Researcher: The binder covers a patch of mostly loops, edged by helices, on a transglutaminase-like cysteine peptidase from Larsenimonas.

The target sequence: MKRSSGWLVGVLLLASPVLHADIRLTYWDNVTHEAVTTTDAALIARARALPIKARLMLINRVVNQAARQMPDKVDEWRGLDALIKAGEGDCEDFALAKYQLLRRSGVEDRHLRLLAAKDQWSPTYHMVLRYQDGTLPSPLILDNLTLMMLPMSRRDDLDPLYSFNATTAERWKNGKAQTIPLSTGIRLDGTLLAERAARLMTY

The starting nanobody, numbered sequentially rather than by an antibody scheme: QVQLVESGGGLVQPGGSLRLSCAASRSISNALWVGWYRQAPGKERESVASHFPSIGTKYADSVKGRFTISRDNAKNTVYLQMNSLKPEDTAVYYCTTLLTDAPGSSWGQGTQVTVSS

Modelled complex:
Amino acid sequence: MKRSSGWLVGVLLLASPVLHADIRLTYWDNVTHEAVTTTDAALIARARALPIKARLMLINRVVNQAARQMPDKVDEWRGLDALIKAGEGDCEDFALAKYQLLRRSGVEDRHLRLLAAKDQWSPTYHMVLRYQDGTLPSPLILDNLTLMMLPMSRRDDLDPLYSFNATTAERWKNGKAQTIPLSTGIRLDGTLLAERAARLMTY
Amino acid sequence: QVQLVESGGGLVQPGGSLRLSCAASRSISNALWVGWYRQAPGKERESVASHFPSIGTKYADSVKGRFTISRDNAKNTVYLQMNSLKPEDTAVYYCTTLLTDAPGSSWGQGTQVTVSS
């Protein structure tokens, strides 16, 4: 079945009304011990066939290896396409790219949050992707600094500040999250949370 | 769950050098990061140098070009080469790491570095 540039507009469906050129990602495959190049479409199809933890591990491993890590200052927040075209990005770019691929693989927005956290080496904050579906004793963290997924409870090097997805946001104080509206006027590195959340819906 | 033991501290004149070592009780090859922190009297603990396997090293601005972190996974050891030492480098230096199979970060007991004429 082929869509002839068909109109598929849906919140929770595979809702891209536009065919786009394949985005090519190169990573090290631990099974075959070689560098592999895949398309985003093939990666999404593979991710869909995996149980959730293996899916998260796959996406974190592939995206973290697909571009170089940059110093803290790069062009504005890049999604998957821009990250791969540039060949480099920062923690925010990697987190957004993983969000985009996981959404396309069927992971729900309500289970994902981009998490901005204070650390000891970032000038403002470090950004990671957080997964929680209500069944985990601790959310899982997808971080551009490691191919491993660690539980948030083991990341005592991160002090959460804000988290958000396409629909909700949280403010963190003393390890506790408080839900806040995306419309609050809060800015991360000069950009409104509402604007950041809107960019999660592009790809 | 890992013990870290620092050594190599001491008294040194300004402009001098020291090399700190941090021996780990087990493999640190699975560390998310390894690093050196320091704490001067009356001040909060601050990061000095960190190594992240995925992206390389980061240094505090105050030590860039003078300090070098390195590691030897075969010996489970992390090093801090400190050159061109200044009195403001006087502190207790701590080795620290976050292993992916540990409940959180691990810290050594520290080694004193004193830079004084």

Modeller: That patch includes the target's W121, a largely hydrophobic stretch from L145 to L150, and a charged run from R154 to D157. All structures and binding effects here are computed and would need confirming by experiment. Each mutant is compared with the baseline, the best design so far.

Researcher: The binder's W33, in CDR1, lies against the target's W121 and hydrogen-bonds to its D157. Is W to F at position 33 bad news?

Modeller: Yes, predicted binding suffers. Phenylalanine still touches both residues but has no polar group to offer D157, which may be the cost.

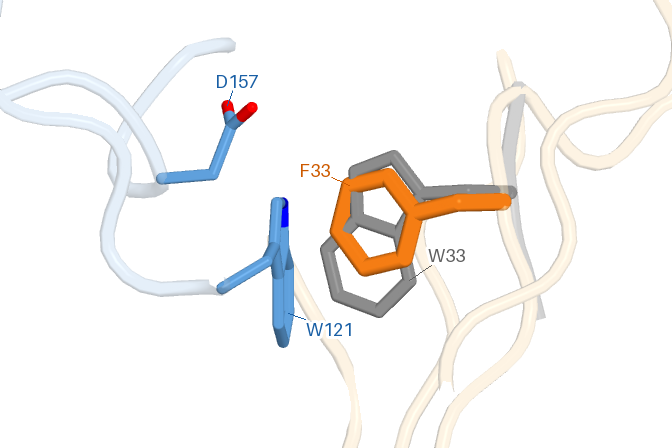
W to F at position 33 beside the target's W121 and D157, with the old side chain gray, the new one orange and target residues blue. Each close-up shows one of several predicted models, with close polar atoms joined by dashes; the text follows the consensus of the predictions, so the two can differ.

Researcher: Report the expected outcome of L to H at position 32, L to Y at 98 and P to W at 103 together. L32 rests on the target's T146 and R155, while L98 and P103 in CDR3 graze the region around its R154.

Modeller: Likely greatly impaired. The mutant has no reliable placement on the target. Added bulk or lost hydrophobic contact could be responsible, but no single substitution can be blamed.

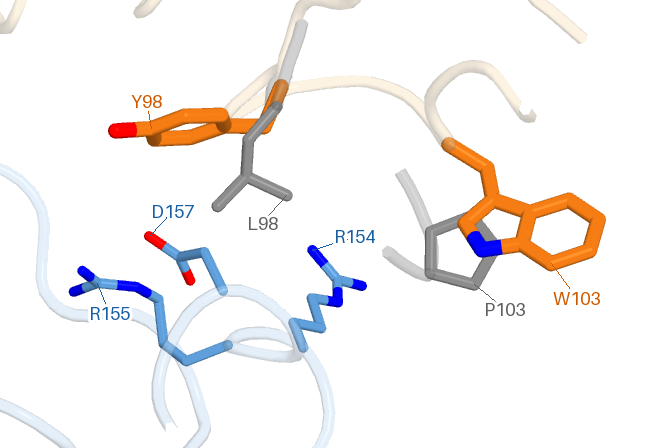
L to Y at position 98 and P to W at 103, laid onto the earlier pose, near the target's R154, R155 and D157.

Researcher: Rate W to Y at position 33, again replacing the ring that meets W121 and D157.

Modeller: Neutral, most likely, so tryptophan stays. Tyrosine touches D157 but keeps neither the hydrogen bond nor the W121 contact, so those contacts don't explain why it outdoes phenylalanine. Perhaps a polar group simply suits the aspartate's surroundings.

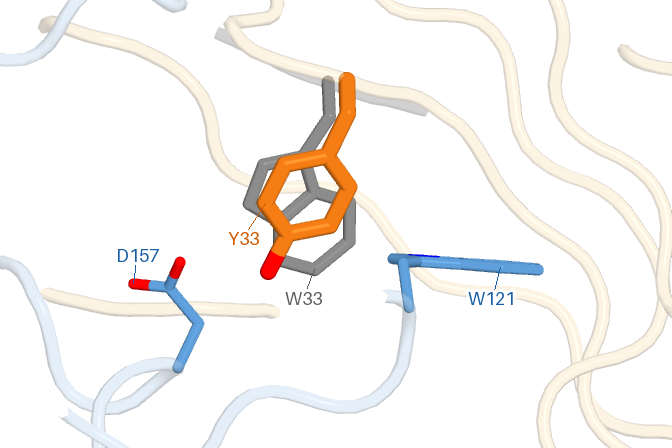
W to Y at position 33, with the target's W121 and D157.

Researcher: S105 in CDR3 hydrogen-bonds to the target's D156 through both backbone and side chain. Any benefit from S to L at position 105?

Modeller: None. It is a large predicted liability, leaving no dependable binding arrangement. Leucine probably puts greasy bulk where the aspartate favors a hydroxyl.

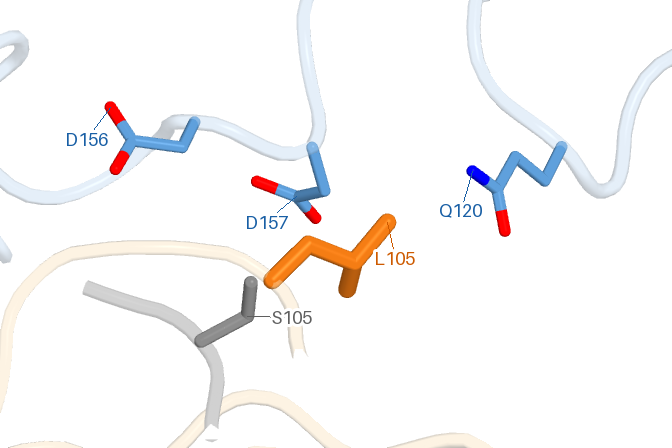
S to L at position 105, near the target's Q120, D156 and D157.

Researcher: Would you expect S to N at position 105, the same partner of D156, to help engagement?

Modeller: No, it should hinder it severely, and again the docking is uncertain. Asparagine can donate hydrogen bonds, so polarity alone seems insufficient. Serine's small size and geometry probably matter.

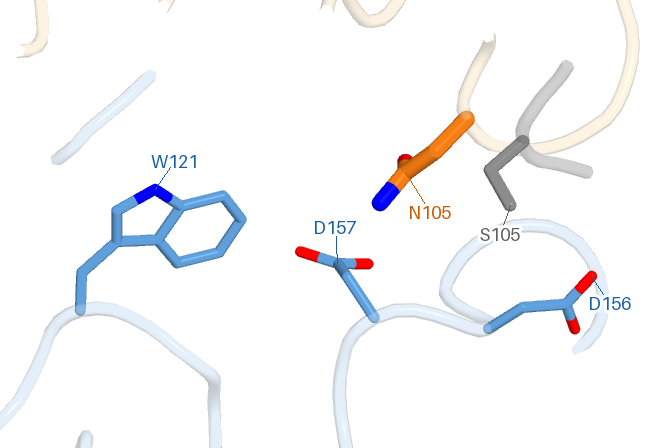
S to N at position 105, near the target's W121, D156 and D157.

Researcher: T100 in CDR3 sits against the target's M148 and L150, and its backbone hydrogen-bonds to R154. Does T to G at position 100 enhance affinity?

Modeller: No, predicted affinity is diminished. Glycine only brushes those residues and the hydrogen bond goes, suggesting that a side chain here both covers the hydrophobic patch and steadies the loop.

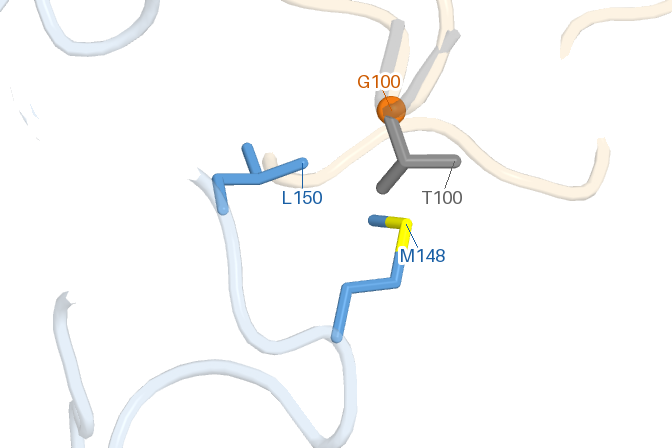
T to G at position 100, facing the target's M148 and L150.

Researcher: Is T to V at position 100, over that same patch, bad news?

Modeller: No, the prediction is neutral, and threonine stays. The similarly shaped valine preserves the M148 and L150 contacts and the backbone bond to R154, so the hydroxyl looks dispensable.

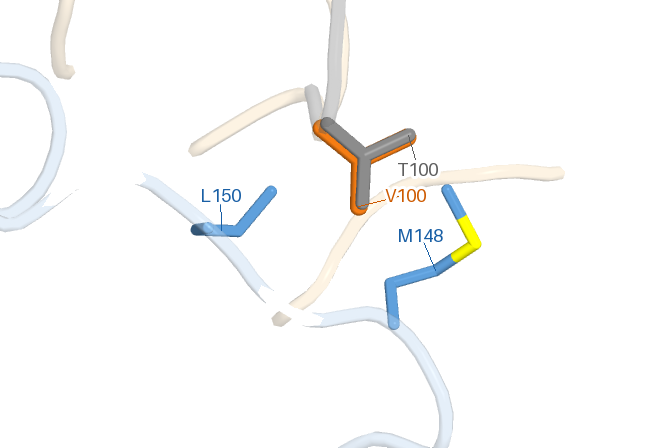
T to V at position 100, facing the target's M148 and L150.

Researcher: In CDR2, S54 hydrogen-bonds to the backbone of the target's L145, and I55 leans on Q69 and L145. Report on S to G at position 54 and I to A at 55, combined with T to V at 100.

Modeller: Likely far weaker than the baseline, with no trustworthy docking. Valine alone is neutral, so suspicion falls on shrinking both CDR2 side chains, which may leave too little to hold L145.

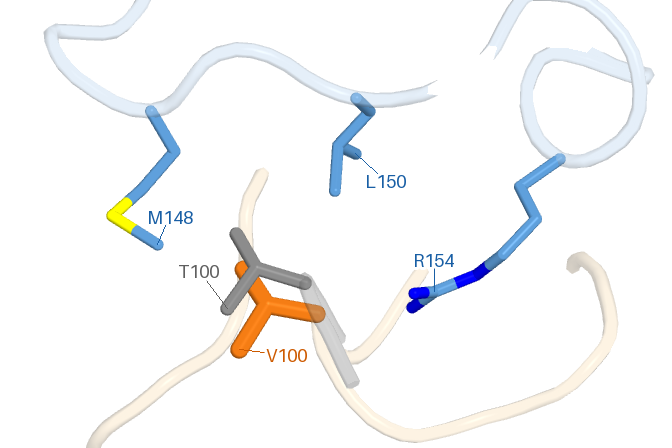
T to V at position 100 within the combined mutant, with the target's M148, L150 and R154.

Researcher: Rate A to G at position 102, in CDR3, where the backbone hydrogen-bonds to the target's R154.

Modeller: Beneficial, most likely, and this becomes the baseline. The bond persists while the binder's L32 loses contact with R155, so the contacts don't explain the gain. Glycine may let the loop settle more comfortably.

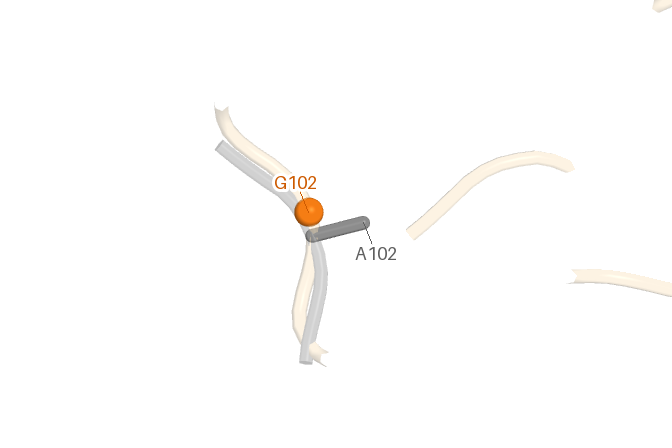
A to G at position 102, with no target residue close enough to be drawn.

Researcher: P53 in CDR2 has no consistent contact with the target. Any benefit from P to E at position 53?

Modeller: None. Predicted binding falls sharply, and the binder has no clear placement. Proline may shape the loop, or glutamate may bring an unwelcome charge near the target's hydrophobic stretch.

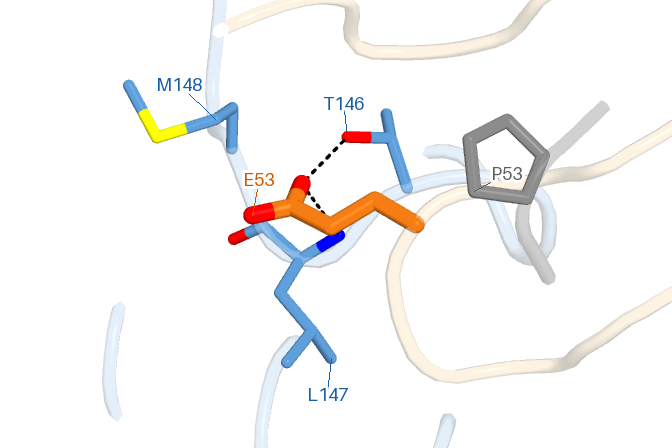
P to E at position 53, near the target's T146, L147 and M148.

Researcher: Would you expect S to L at position 54, I to G at 55 and K to R at 58 to help? S54 and I55 meet L145 as before, and K58, also in CDR2, lies against the target's W121.

Modeller: Yes, they should help, and all are carried forward. L54 spreads over L145, T146 and L147, G55 only skims Q69 and L145, and R58 lightly touches D119, W121, S122 and L145. The binder's L32 regains R155, its W33 reaches Q120, and its Y37 hydrogen-bonds to Q120's backbone. Leucine plausibly takes over the hydrophobic role of I55, though this mutant cannot apportion credit.

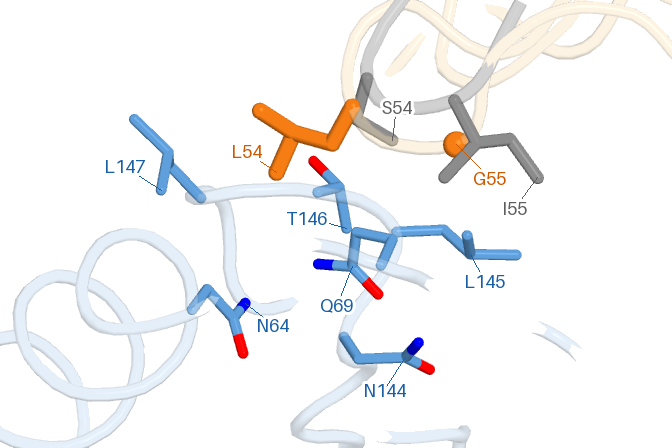
S to L at position 54 and I to G at 55, with the target's N64, Q69 and N144 to L147.

Researcher: The binder's G35 just grazes the target's W121. Does G to S at position 35 enhance affinity?

Modeller: No, computed affinity is comparable, so glycine stays. Serine also only grazes W121. The binder's S47 and S50 gain hydrogen bonds to it and L98 reaches L150, but W33 loses Q120, and Y37 loses its Q120 bond and W121 contact. These shifts may cancel.

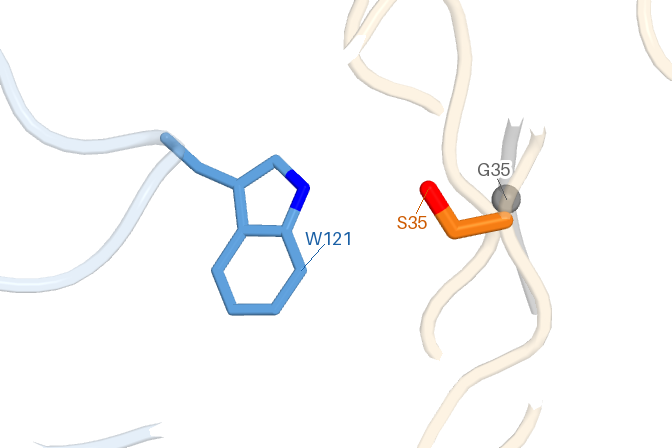
G to S at position 35, beside the target's W121.

Researcher: S50 in CDR2 rests against the target's W121. Is S to T at position 50 bad news?

Modeller: No, good news: predicted binding rises, giving a new baseline. T50 both presses against W121 and hydrogen-bonds to it, and the framework's S47 bonds to it too. That apparently outweighs L32 losing L145, W33 losing Q120 and Y37 losing its Q120 bond. The added methyl may fill space while orienting the hydroxyl.

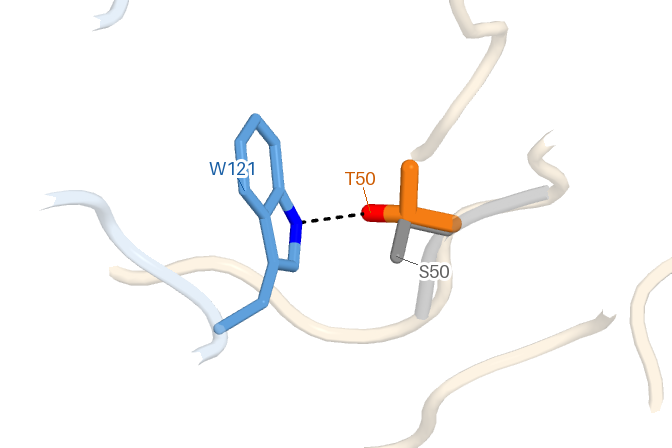
S to T at position 50, beside the target's W121.

Researcher: Report on L to I at position 32, R to E at 58 and T to F at 100. L32 contacts the target's T146 and R155, R58 brushes P71, W121, S122 and L145, and T100 covers M148 and L150.

Modeller: Likely heavily impaired. I32 keeps T146 but trades R155 for M148 and L150, where F100 also sits, and E58 drifts out of contact. Crowding or the charge reversal could be responsible, but their effects cannot be separated.

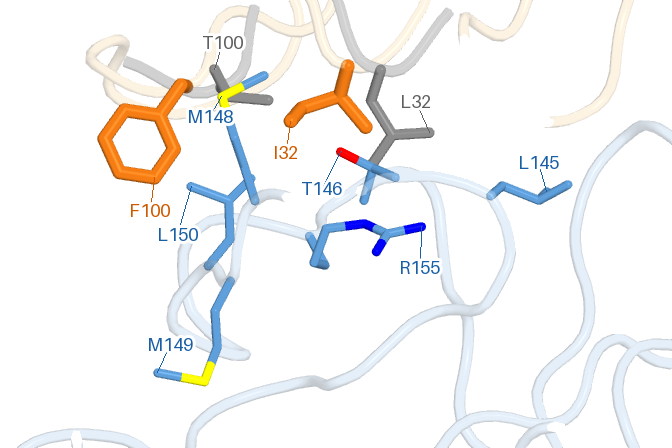
T to F at position 100 and L to I at 32, with the target's L145, T146, M148, M149, L150 and R155.

Researcher: Rate R to K at position 58, replacing the arginine that brushes P71, W121, S122 and L145.

Modeller: Harmful, most likely. Lysine keeps the charge and lies against W121, but loses the other light contacts. Arginine's broader, flat tip may suit this site better, which suggests it contributes to the earlier combined gain.

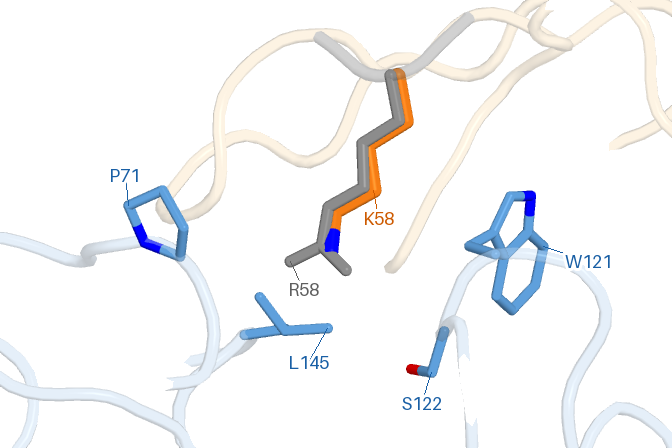
R to K at position 58, with the target's P71, W121, S122 and L145.

Researcher: Which design comes out best overall?

Modeller: The one with S to T at position 50, S to L at 54, I to G at 55, K to R at 58 and A to G at 102. It is predicted to bind far better than the start, with a confidently modelled interface.

Its sequence: QVQLVESGGGLVQPGGSLRLSCAASRSISNALWVGWYRQAPGKERESVATHFPLGGTRYADSVKGRFTISRDNAKNTVYLQMNSLKPEDTAVYYCTTLLTDGPGSSWGQGTQVTVSS

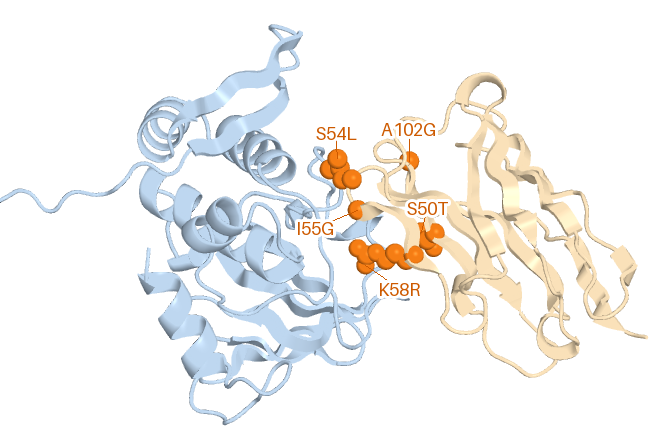
The final complex, with the target pale blue, the binder pale orange and side chains that differ from the start as orange spheres.

Researcher: What does this target want from a binder?

Modeller: The predictions favor surrounding the target's W121 with the aromatic W33 and F52 and the small hydroxyl-bearing S47 and T50, with arginine nearby at 58. Its hydrophobic stretch suits leucines at binder positions 32 and 54, and a compact branched residue, threonine or valine, at 100. Its D156 favors serine at 105, and its D157 a ring with a polar group at 33. Within the binder's loops, they favor proline at 53 and glycine at 102. They argue against phenylalanine at 33, larger side chains at 105, glycine at 100, glutamate at 53 and, less certainly, shrinking 54 and 55 together.